Designing a minibinder against prefoldin subunit 6

The target is a probable prefoldin subunit 6 from Psoroptidia mites, or possibly one domain of it. The binding site spanned its helices and the strands between them.

Target sequence: MDVKQQINEELNKFQTIRNQCKKILSQRGQLEIQLNENKLVKEELDLLEDGAKTFKLIGPALIKIELKEAQDNVNNRIKYITEELKRYDQTLETLTKQQDKHREAVMKLEQATQQAMSAAVASNPK

The starting design, a 63-residue minibinder: MRRRRRIATITFRSRDPDGPLTSVRVLRVDDPDGDPPFPPDDPPAFVIAENEEDARAALPFLL

This is the structural model for those sequences.
Amino acid sequence: MDVKQQINEELNKFQTIRNQCKKILSQRGQLEIQLNENKLVKEELDLLEDGAKTFKLIGPALIKIELKEAQDNVNNRIKYITEELKRYDQTLETLTKQQDKHREAVMKLEQATQQAMSAAVASNPK
Amino acid sequence: MRRRRRIATITFRSRDPDGPLTSVRVLRVDDPDGDPPFPPDDPPAFVIAENEEDARAALPFLL
């Protein structure tokens, strides 16, 4: 396998990982928006007095719930989203390390090619 | 996609055009785990009111 083909193979691997990272970053961004929205709702719920009447609106249905239940639901959702974001960050870290590995492999192969070309030019000066 | 209202106050007069204003708060969130999915742009909400009568009177303005 010649060096040119090896460079092309490493670039293809780099590009594949780059595309995976873009997809994960998009999904992460949407989830981060949801996290911030739920944090704002939590802040509003935490300011309420114990006597506040709380209802869950699902489509056209208005269902009475306890304030504590609403707080617990939002807290659980914030926890779930935070853990999902952590998983996305771990996956991105792994993919970024793999991407860097392939980028470095390309740079080393290009350096070796340049050194070989420089030696060939020096042996045949015009 | 239009901006979603996450936190809103709805103020209205439910009994008497000269009477006191009634207010409810609407706090929009996605459903917790285990609920059926909703469309992505219309998550479920909590409604906060001083009493059940006010919350139910607000319902036409929430839909």
């Amino acid at each position: 396998m010649d060096v040119k083909q090896q460079i092309n193979e490493e670039l293809n691997k780099f590009q594949t990982i780059r595309n995976q990272c873009k997809k994960i970053l998009s999904q992460r961004g949407q989830l981060e928006i949801q996290l911030n929205e739920n944090k704002l709702v939590k802040e509003e719920l935490d300011l309420l007095e114990d006597g506040a009447k709380t209802f869950k609106l699902i489509g056209p249905a208005l269902i009475k719930i306890e304030l504590k239940e609403a707080q617990d639901n939002v807290n659980n959702r914030i926890k779930y989203i935070t853990e999902e974001l952590k998983r996305y960050d771990q996956t991105l870290e792994t993919l970024t390390k793999q991407q860097d590995k392939h980028r470095e492999a390309v740079m080393k192969l290009e350096q070796a090619t340049q050194q070989a070309m420089s030696a060939a030019v020096a042996s045949n000066p015009k | 996609m239009r901006r979603r209202r996450r936190i809103a106050t709805i103020t209205f007069r439910s009994r008497d055009p000269d009477g006191p204003l009634t207010s409810v708060r609407v706090l929009r969130v996605d459903d917790p785990d285990g609920d059926p999915p909703f469309p992505p742009d219309d998550p479920p909400a909590f409604v906060i009111a001083e009493n059940e009568e006010d919350a139910r009177a607000a319902l036409p303005f929430l839909l």

At the start, the binder's third strand paired with a target strand, while its other strands and loops met the helices. Each variant was made from the working design, the best so far, and compared with it. All structures and outcomes here came from computation, with nothing measured by experiment.

1. I7K, V47D and R56E together ranked far lower, with no reliable pose. Binder I7 had rested against target L40 and E44, V47 had paired with target F55, and both V47 and R56 had touched target L62. Charges at the formerly nonpolar positions may have been costly, but no single mutation could be blamed.

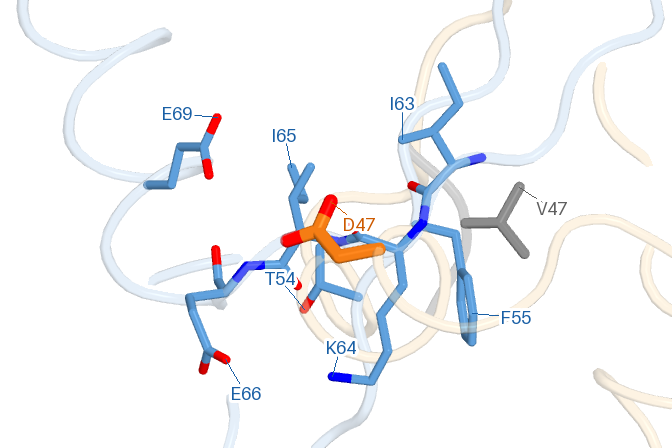
V47D overlaid on the earlier pose near target T54, F55 and I65, with the old side chain gray, the new one orange and target residues blue. Throughout, dashed lines are the polar contacts of just the one model drawn; some don't hold up in repeat predictions, and the text doesn't count them.

2. V29L, P36I and P44R raised computed binding, and this became the working design. In the binder's loop, L29 traded contact with target V41 for packing and a backbone hydrogen bond with R77, while I36 reached target Q34, Y80 and I81. Binder R44 extended the strand pairing at target L57 and hydrogen-bonded to the backbone of G59. Unlike proline, arginine has a backbone NH to donate, which may have helped, though the three mutations were not separated.

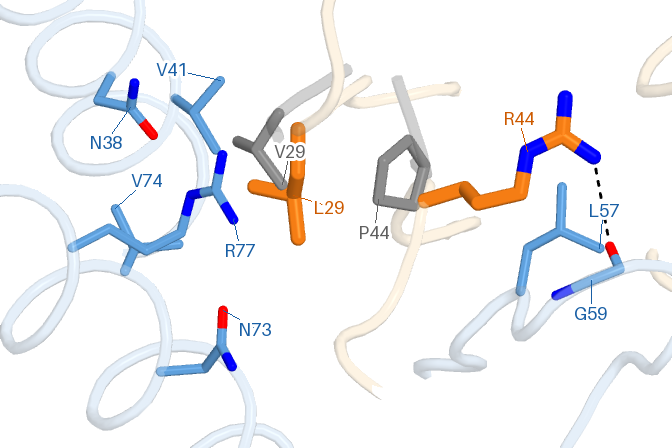
V29L and P44R with target V41, L57, G59 and R77.

3. With D30H, D42I and V47D, computed binding fell sharply and the pose became uncertain. Binder D30 had no stable contact, but D42 had hydrogen-bonded to target N73 and formed a salt bridge with R77, neither of which an isoleucine side chain can do. The recurring V47D was another suspect.

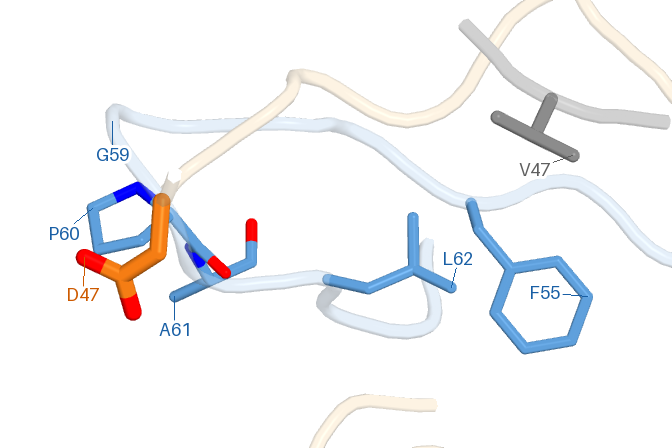
V47D overlaid on the earlier pose near target F55, P60 and L62.

4. L27V, E52V and L59A made a much poorer predicted binder that could not be placed reliably. Binder L27 had covered target V41, E44 and L45, E52 had leaned on target F55, and L59 had only grazed the target. Smaller side chains may have left gaps at the interface or within the binder.

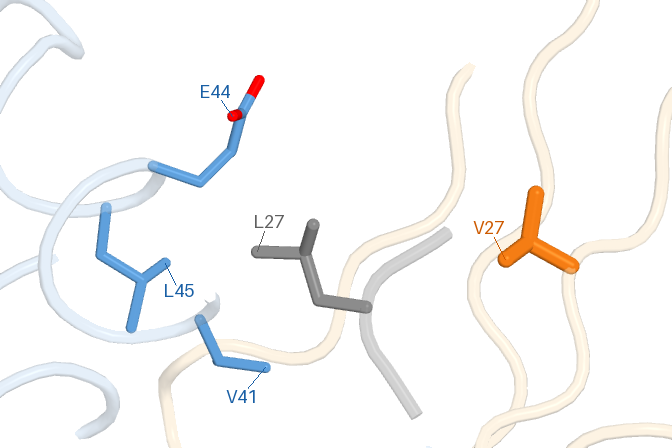
L27V overlaid on the earlier pose beside target V41, E44 and L45.

5. R25H, P43S and E50S were predicted to impair binding. Binder H25 lost arginine's salt bridge to target E44, and S43 gave up proline's packing against target K56 and N73. Binder position 50 remained peripheral, so the other two mutations seemed the likelier causes.

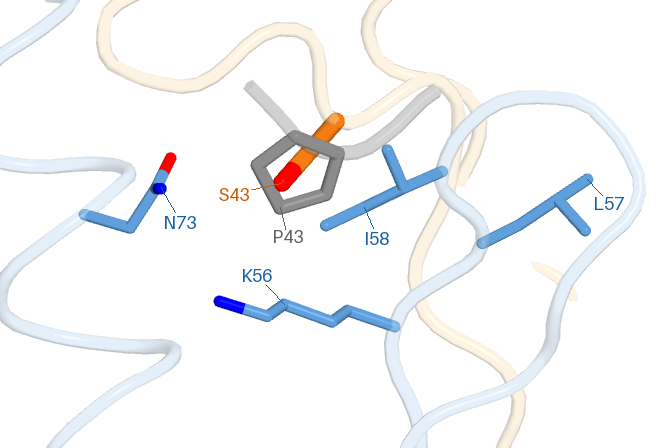
P43S with target K56, L57, I58 and N73.

6. L63E was predicted to be tolerated, leaving the rank about level. The binder's last residue lost its contact with target P60, which suggested that this contact mattered little. The mutation was not kept.

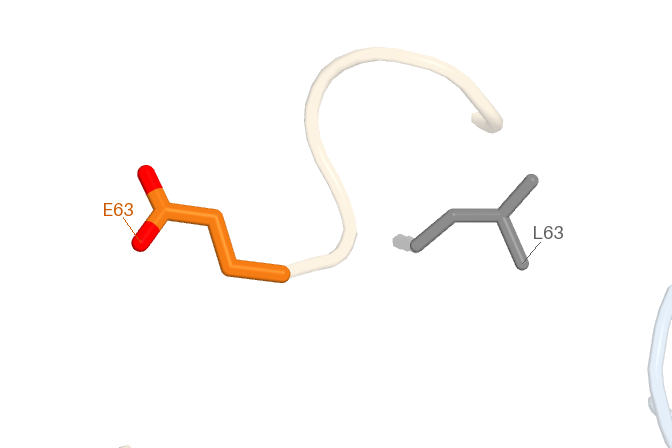
L63E with the old binder overlaid on the new pose and no target residue near enough to draw.

7. R3S and E50Y left computed binding essentially unchanged and were not adopted. Binder S3 dropped the salt bridge to target E37, while Y50, like the glutamate before it, only brushed target K53. Neither position appeared to carry much of the interface.

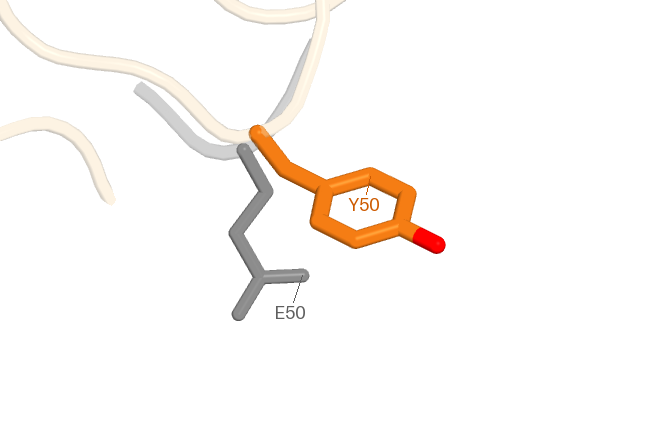
E50Y, with no target residue within drawing range.

8. L27I, E50R and E52G ranked about level, so the working design stayed. Binder I27 kept leucine's contacts with target V41, E44 and L45, as suited a nonpolar residue of equal size. Binder R50 remained marginal, and G52 lost most contact with target F55 at no evident net cost.

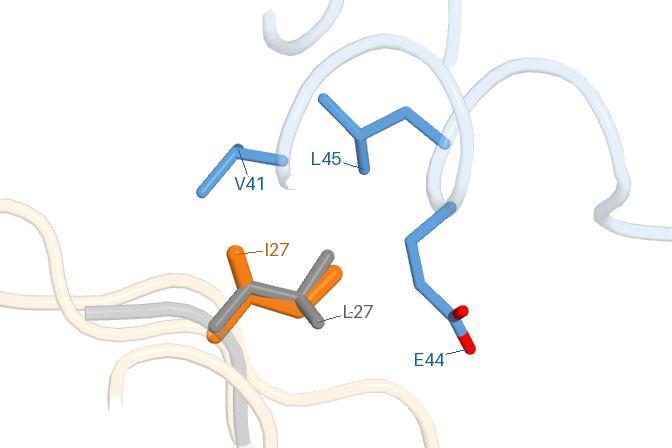
L27I against target V41, E44 and L45.

9. Computed binding went down with L29E and D41N. Binder E29 formed a salt bridge with target R77 but lost leucine's packing and backbone hydrogen bond there. Binder position 41 hardly touched target I58 before or after, pointing tentatively to the exchange at 29.

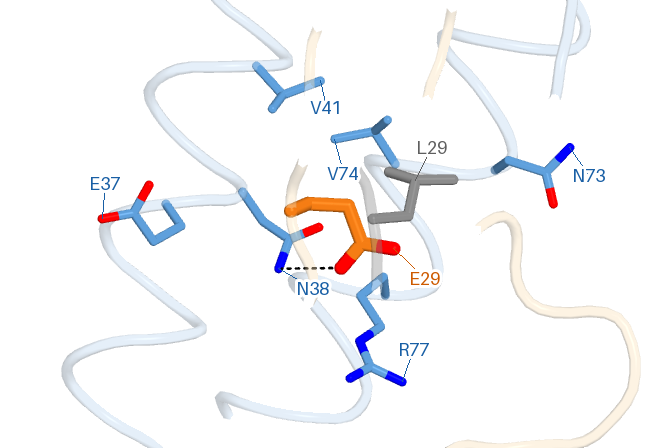
L29E among target E37, V41, N73 and R77.

10. L29Q, F46W and V47T were predicted to be very damaging, and no dependable pose emerged. Binder F46 had sat among target L45, K56, I65, A70, N73 and V74, where tryptophan may have been too bulky. Binder positions 29 and 47 also became more polar, so the cause remained open.

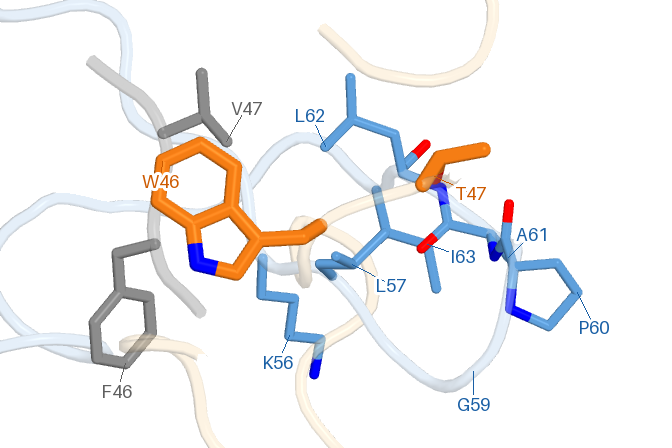
F46W and V47T overlaid on the earlier pose near target K56, L57 and L62.

11. S23T and D35P gave a better predicted binder, which became the working design. Binder position 23 made no lasting contact either way. Where binder D35 had skimmed target Q34, proline settled against Q30, L31 and Q34, and neighboring binder I36 reached target E84. The proline ring probably added packing and stiffened the loop, although it was not tested alone.

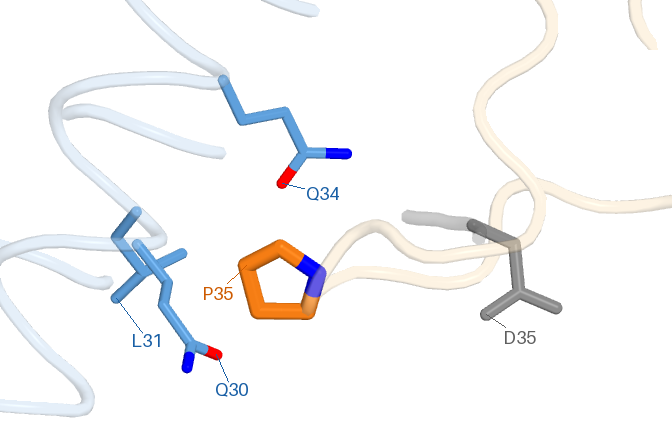
D35P near target Q30, L31 and Q34, with the old binder overlaid on the new pose.

12. F46Y and L62I made little difference to the rank and were set aside. Binder Y46 kept target K56, I65 and A70 and hydrogen-bonded to N73, but lost L45 and V74. Binder D42 lost its own bond to N73, so gains and losses may have cancelled. Binder position 62 stayed at the fringe.

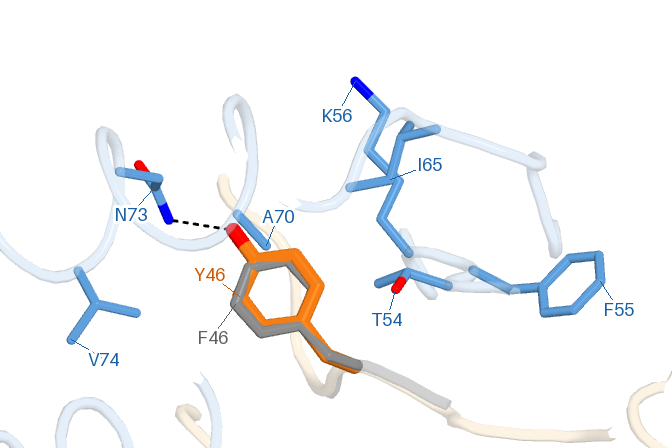
F46Y among target K56, I65, A70, N73 and V74.

13. G34S was predicted to improve binding and joined the working design. The binder's glycine had scarcely met target Q34, whereas serine hydrogen-bonded to it, as binder I36 lost its backbone bond there. Binder P35 also reached target Q27, and P37 gained a backbone hydrogen bond to target Y80. The small polar side chain seemed to seat the loop better.

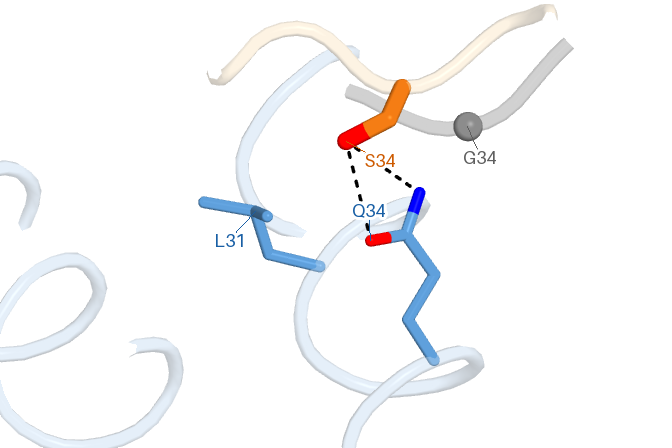
G34S beside target L31 and Q34.

14. L29D ranked far lower. Binder D29 kept the backbone hydrogen bond to target R77 and added a salt bridge, but lost leucine's packing. As with glutamate, pairing charges apparently could not replace nonpolar contact, perhaps because an acid pays heavily for shedding water here.

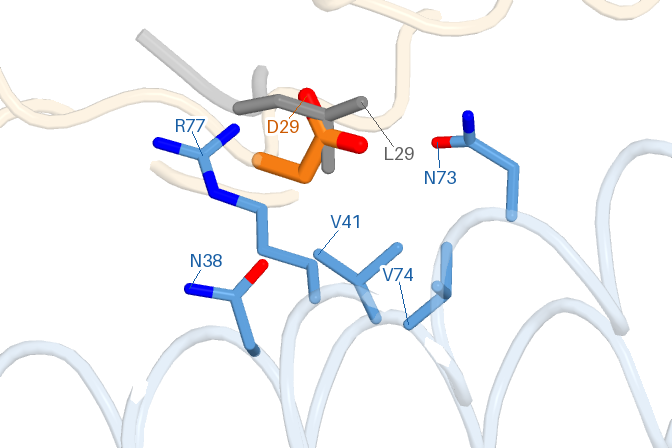
L29D with target N38, V41, V74 and R77.

15. The variant with I7L, F38W and P43S was a poorer predicted binder. Binder L7 kept target V41 but lost L40 and E44, W38 kept R77 but lost Y80 and I81, and S43 kept K56 but lost N73. Binder D42 also lost its bonds to target N73 and R77. Any of these losses could have contributed.

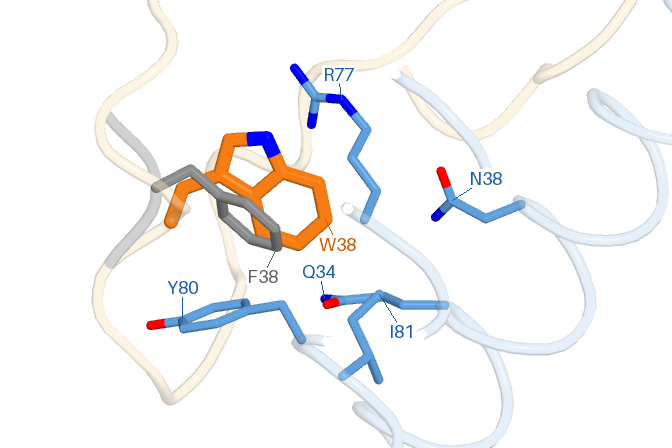
F38W near target R77, Y80 and I81.

16. D41E had no clear effect on computed binding and was not kept. Either acid barely reached target I58. Binder D42 and P43 lost their contacts with target N73 without an evident penalty.

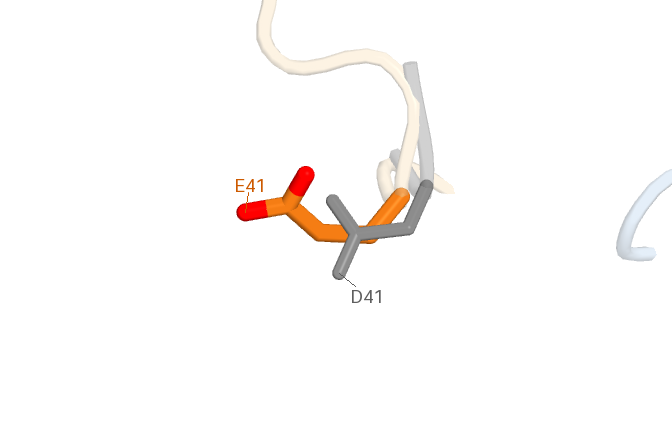
D41E, with no target residue close enough to show.

The best design overall was variant 13, carrying S23T, V29L, G34S, D35P, P36I and P44R. It ranked far higher than the start, and its predicted interface was confident.

Final sequence: MRRRRRIATITFRSRDPDGPLTTVRVLRLDDPDSPIPFPPDDPRAFVIAENEEDARAALPFLL

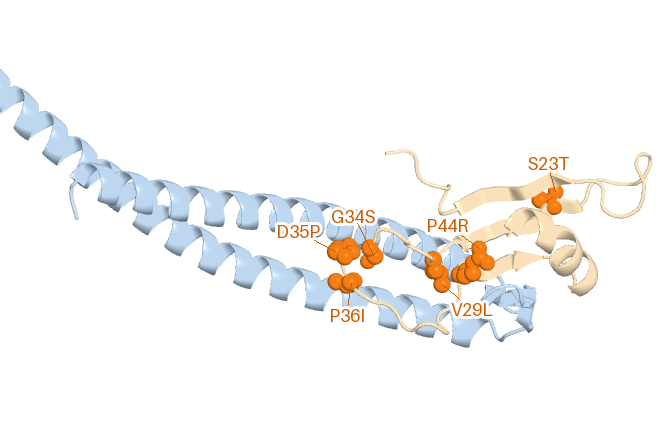
The final complex, with the target pale blue, the binder pale orange and side chains that differ from the start as orange spheres.

The predictions favored a paired strand flanked by close packing on the target's helices. Binder positions 44 to 49 ran along target K53 to G59, with a non-proline residue at 44, phenylalanine or tyrosine at 46 and valine at 47. Binder I7 and leucine or isoleucine at 27 covered the patch around target V41, while R25 paired with target E44. In the binder's loop, the preferred set was leucine at 29 against target R77, serine at 34 bonding to Q34, proline at 35 on L31, and I36 and F38 on Y80 and I81. Binder positions 3, 41, 50 and 63 looked permissive.

The clearest thing to avoid was an acid at binder position 29, even one modelled with a salt bridge. Polar residues at 47, tryptophan at 38 or 46, valine at 27 and serine at 43 also appeared only in lower-ranked variants, but always alongside other mutations, so those warnings are less certain.